# Shaping a minibinder against a WbuC family protein

The target was a WbuC family cupin fold metalloprotein from Escherichia.

Target sequence: MKDNLSFSKLISEAEINSRNRSHLNLHESFSDPIQKTLICCCSNTYIPPHYHKFAHQSELFIRLKGCFSLLIFSVDGVLTRRITIDEENPLYEIKPGVIHTVVALDRHNILLEIKRGPYVESEAKNFPDWVTLENSDNQLDLERLRTLKVGDKLS

Starting minibinder: GDDDDDIVISKEMAEMAIEALEDLKELMKKNNDDDDEEIEIWIRFDEGTGSISLKIRFRRRRRGDDDDDDDDDQ

The 74-residue binder laid a helix across a hydrophobic patch of target strands, including L60, I62, L64 and I114, with salt bridges to target K36 and R116 alongside. Its second strand made a backbone hydrogen bond to target R63, while the helix end and the following loop met target N4 through S8.

All structures and outcomes here were predicted by computer, and none was confirmed by experiment. Each variant was built on and compared with the working design, the best one so far.

## The helix and its flanks

The first variant changed I to R at position 9 and A to S at position 17. Binder I9 had rested on target L60, and A17 had grazed target L60, I62 and I114. The pair was predicted to be strongly deleterious, and no reliable binding pose emerged. Bringing polar groups to a hydrophobic patch may have been costly, though either mutation could have been responsible.

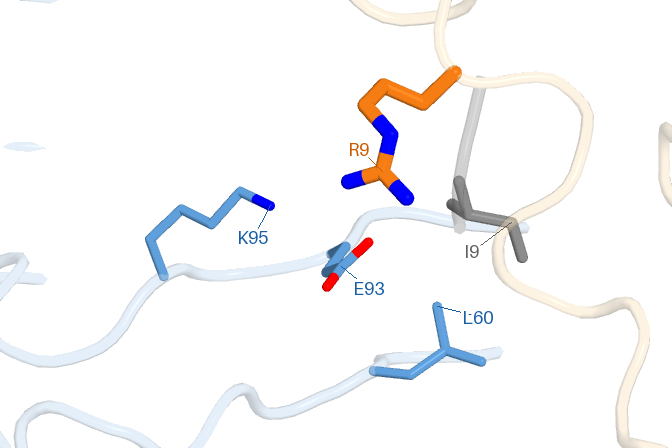
I to R at position 9, overlaid on the earlier pose near target L60, E93 and K95, with the old side chain gray, the new one orange and target residues blue. Here and below, any dashes link polar atoms that lie close in one sampled model; some don't hold up in repeat predictions, and the text doesn't count them.

Next came M to I at position 13 and N to L at position 31. In the helix, M13 had contacted target S58, L60 and E93, while N31 lay against target N4 and L5 and hydrogen-bonded to the L5 backbone. This variant ranked worse, and its placement was uncertain. Isoleucine lacks methionine's reach and leucine's side chain cannot hydrogen-bond, so both were plausible causes.

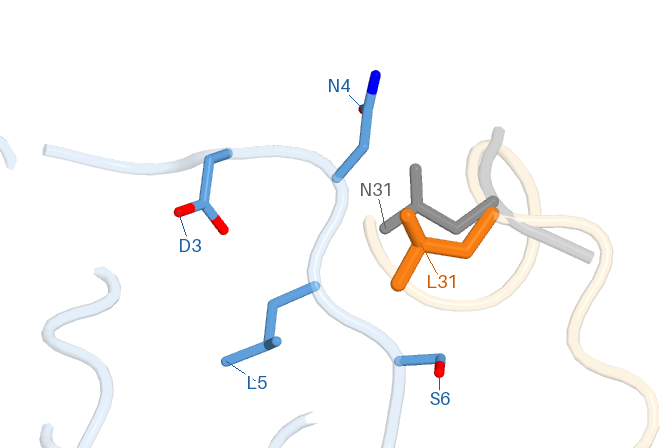
N to L at position 31, beside target D3, N4, L5 and S6.

Another variant combined N to P at position 31, the partner of the target L5 backbone, with I to H at position 56. Binder I56 had packed against target L64 and made the backbone bond to target R63. The prediction was deleterious. P31 made no lasting contact, H56 only brushed the target, and binder D35 lost its bonds to the target backbone. Proline may have disturbed the helix end, or histidine the strand pairing.

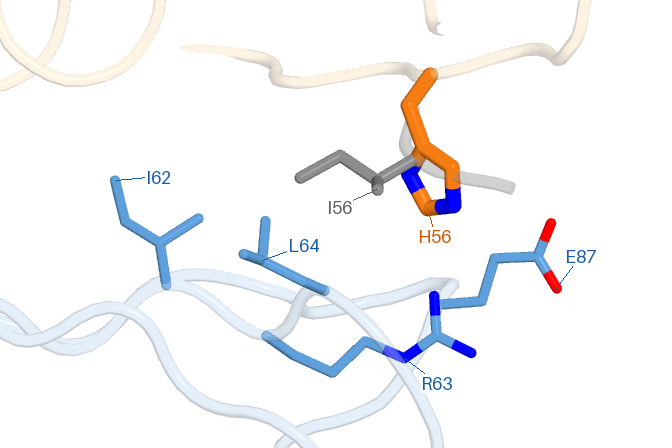
I to H at position 56, near target I62, R63, L64 and E87.

Mid-helix, L to W at position 24 replaced a side chain that sat against target L64. This single mutation ranked far worse and left no trustworthy pose. Tryptophan's large, rigid ring probably could not fit the space that leucine had filled.

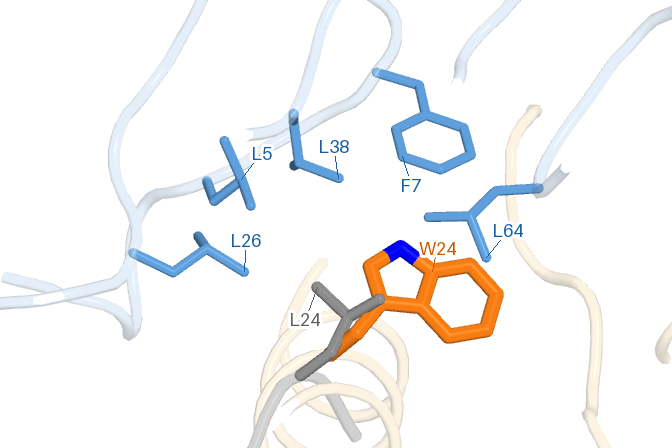
L to W at position 24, among target L5, F7, L26, L38 and L64.

## The edges of the hydrophobic patch

D to E at position 23 was paired with I to L at position 52. On the helix, D23 had formed a salt bridge with target K36, and on the second strand I52 had leaned on target L91. The combination was predicted to be beneficial and became the working design. Both interactions persisted, and binder M28 gained contact with target L5. Glutamate's extra length or leucine's different branching may have eased the fit, but their effects were not separated.

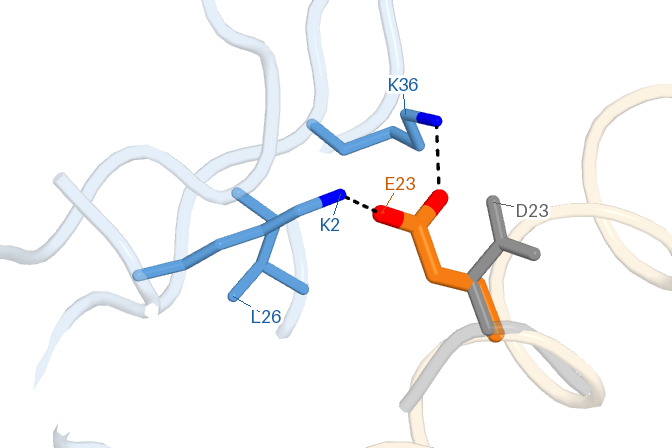
D to E at position 23, with target K2, L26 and K36.

The following variant made E to D at position 12 and L to W at position 54. Binder E12 had lain against target R116 in a salt bridge, and L54 had touched target I62, P90 and L91. It ranked worse. D12 kept the bridge without the packing, W54 lost target I62, and binder I56 lost its backbone bond to target R63. The bulky ring may have pushed the strand out of place.

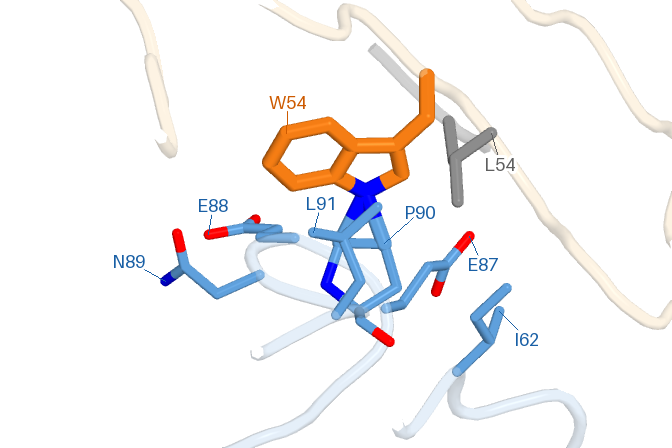
L to W at position 54, beside target I62 and the stretch from E87 to L91.

I to R at position 9 then appeared alone, replacing a loop residue that now rested on target L91. Its predicted effect was neutral, and it was not kept. R9 formed a salt bridge with target E93 but approached the positive target K95, perhaps cancelling the gain. This tolerance cast suspicion on the serine at binder position 17 in the first variant, although the background had since changed.

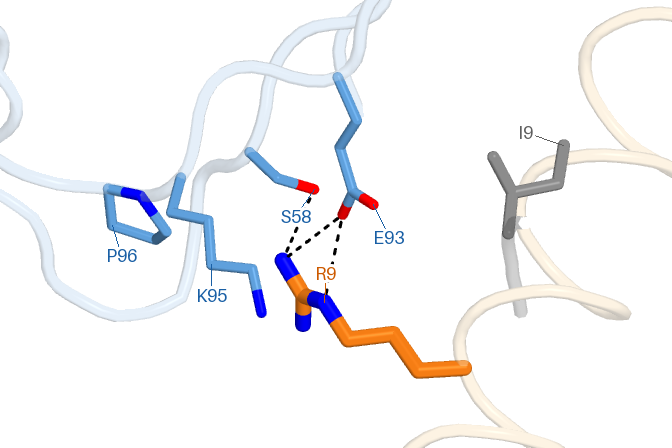
I to R at position 9, with the old binder overlaid on the new pose near target S58, E93, K95 and P96.

S to R at position 10 came with T to E at position 49. Both lay in binder loops, where S10 had skimmed target E93 and T49 had no consistent partner. Together they ranked far worse. R10 bridged to target E93 but neared the like charges of target K95 and R116, E49 stayed unengaged, and binder D35 lost bonds to target S6 and F7. Repulsion or altered loop geometry could have contributed, but the contacts did not settle the cause.

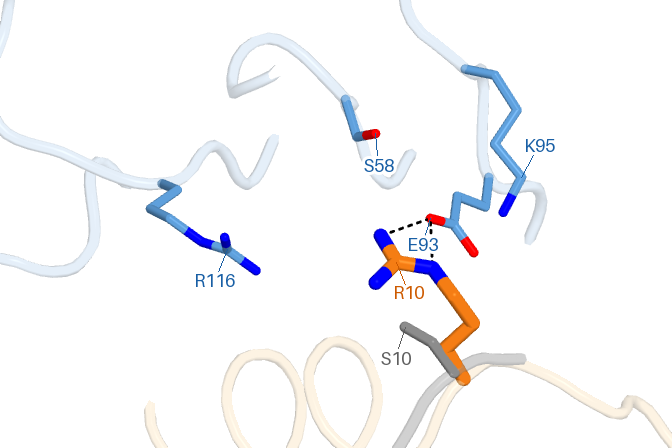
S to R at position 10, near target S58, E93, K95 and R116.

## Around target F7 and K36

One variant changed D to N at position 35 and K to E at position 55. Binder D35 had hydrogen-bonded to target S6 and S8 and to the F7 and S8 backbone, while K55 had no regular contact. The result was predicted to be deleterious. N35 hardly reached the target, and E55 found no partner. A charged carboxylate probably accepts these bonds better than an amide, though the charge reversal at position 55 may also have mattered.

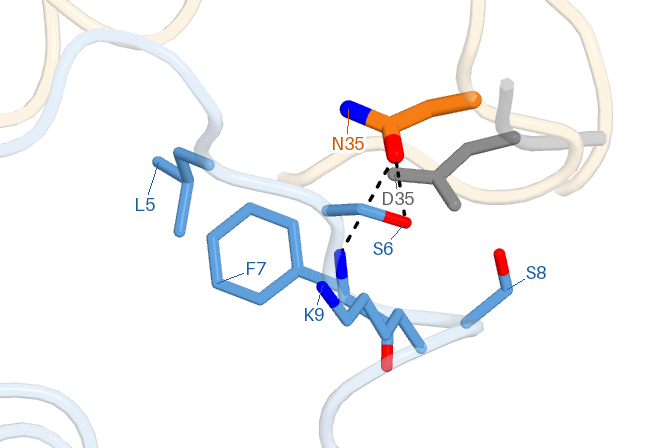
D to N at position 35, along target L5 through K9.

A to N at position 20 accompanied R to E at position 57. The helix residue A20 had nestled against target K36 and I114, and the strand residue R57 against target E87. This variant ranked much worse. N20 gained a hydrogen bond to target K36, but E57 lost contact, the binder shifted, and its N31 released the target L5 backbone. Crowding at position 20 and repulsion from target E87 were both plausible.

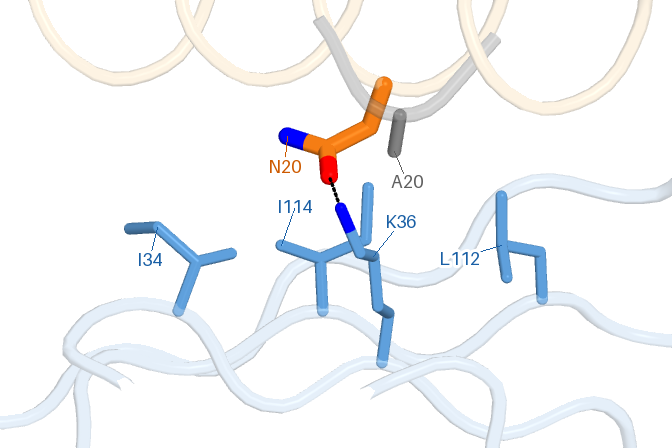
A to N at position 20, facing target I34, K36, L112 and I114.

M to L at position 28 altered a helix residue that touched target L5 and F7. It was predicted to be deleterious. L28 kept both partners, yet binder N31 lost its hydrogen bond to the target L5 backbone. The branched side chain may have seated the helix end differently from flexible methionine.

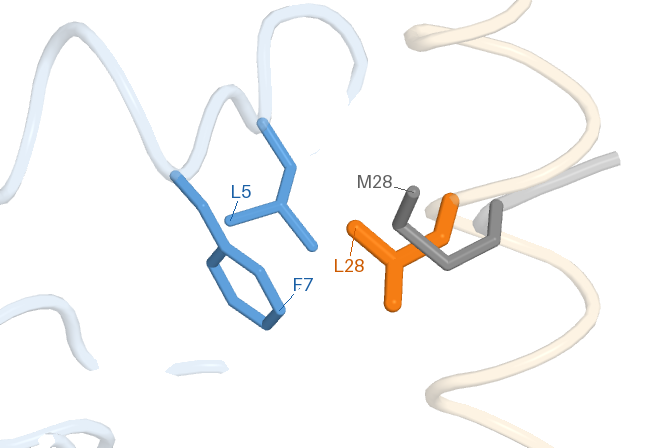
M to L at position 28, against target L5 and F7.

## The second strand and the helix edge

E to D at position 12 returned, now with L to F at position 54. As before, binder E12 had bridged to target R116, and L54 had covered target I62, P90 and L91. This pairing ranked worse. The bridge survived without its packing and F54 retained those partners, but binder M16 lost target I114 and D35 loosened its hold. Because both variants with an aromatic at position 54 also carried D12, the shortened acid could explain them as readily as the rings.

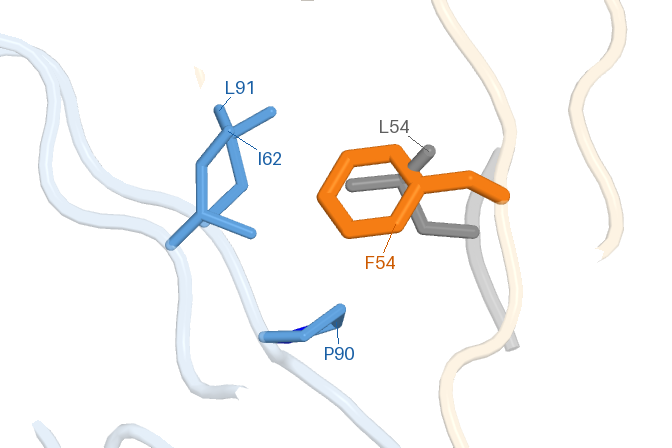
L to F at position 54, against target I62, P90 and L91.

E to A at position 23 removed the acid paired with target K36, while F to H at position 58 replaced a ring lying on target F7, L64 and K65. The variant was predicted to be deleterious. A23 no longer engaged the target, H58 lost target L64, and binder D35 gave up its backbone bonds. Either the missing salt bridge or the more polar ring could have accounted for the decline.

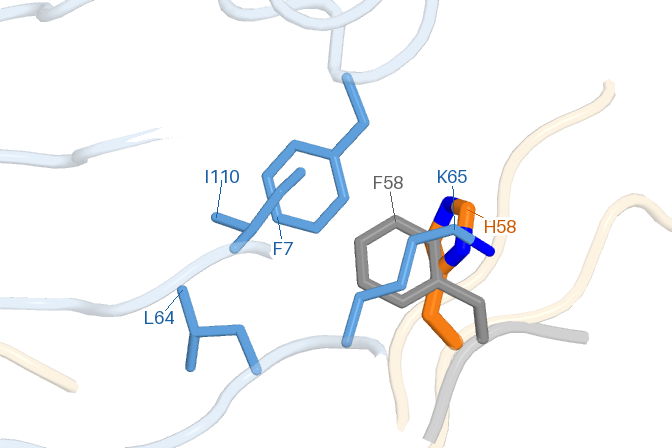
F to H at position 58, near target F7, L64, K65 and I110.

S to A at position 10 was tested with L to M at position 27. Binder S10 had only grazed target E93, and L27 had contacted target K2 and L5. The ranking was essentially unchanged, so the working design stayed. A10 made no stable contact, while M27 added target L26. Both positions seemed to tolerate modest changes.

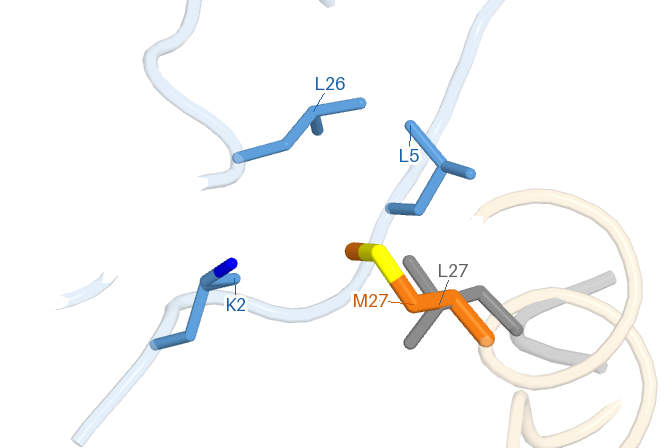
L to M at position 27, with target K2, L5 and L26.

## The helix ends and the first strand

S to R at position 10, the residue just within reach of target E93, was next combined with K to A at position 30, a helix residue without a steady partner. This variant ranked better and was carried forward. R10 again bridged to target E93 near K95, this time without approaching target R116, and A30 lightly touched target N4. The arginine may have been better placed, or losing the lysine may have helped. Its opposite outcomes showed that R10 could not be judged apart from its companion mutation.

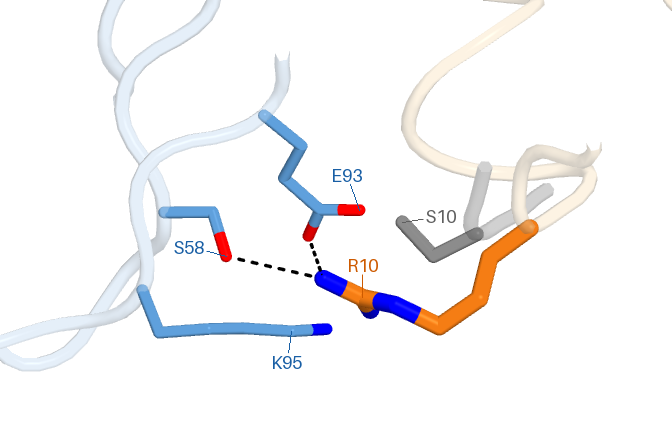
S to R at position 10, beside target S58, E93 and K95.

On the first strand, I to V at position 39 trimmed a side chain that met target F7 and L64. It was predicted to be beneficial and was retained. V39 kept both contacts, binder E37 gained packing against target S8, and binder F58 lost target L64. Removing one carbon may have let this corner settle more comfortably.

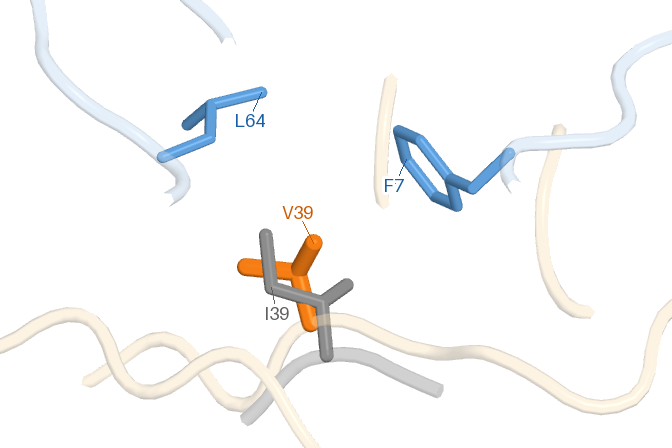
I to V at position 39, against target F7 and L64.

## What this target wants from a binder

The best design carried R10, E23, A30, L52 and V39. It ranked far better than the start, with a confidently predicted interface.

Final sequence: GDDDDDIVIRKEMAEMAIEALEELKELMKANNDDDDEEVEIWIRFDEGTGSLSLKIRFRRRRRGDDDDDDDDDQ

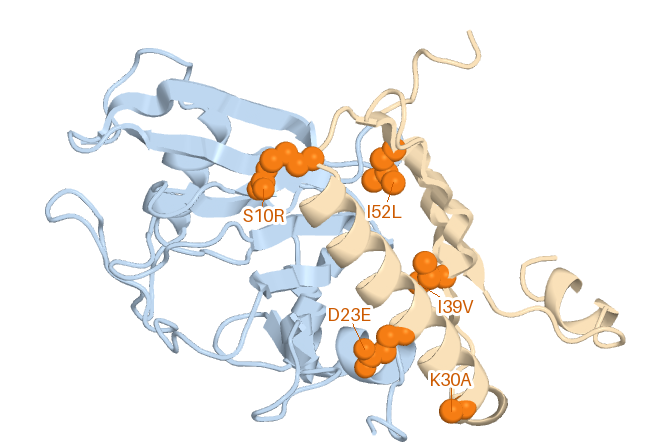
The final complex, with the target pale blue, the binder pale orange and side chains that differ from the start as orange spheres.

The predictions favored closely fitted hydrophobic side chains. Binder M13, M16, A20 and L21 covered the patch around target L60, I62 and I114, while L24, M28, V39, I56 and F58 gathered around target F7 and L64. Single mutations gave the clearest guidance: leucine over tryptophan at position 24, methionine over leucine at 28, and valine over isoleucine at 39.

The polar preferences rested on paired mutations and were less certain. They favored glutamates at binder positions 12 and 23 for target R116 and K36, with N31 and D35 hydrogen-bonding to the target's N-terminal backbone and I56 pairing with target R63. Arginine at position 10 could reach target E93, though with target K95 close by.

The predictions argued against added bulk at binder position 24 and, more tentatively, against aromatics at 54 and polar side chains at 17, 20, 56 or 58. Above all, they favored preserving the hydrogen bonds to target L5 through S8, which were lost in many poorer variants even when new contacts formed elsewhere.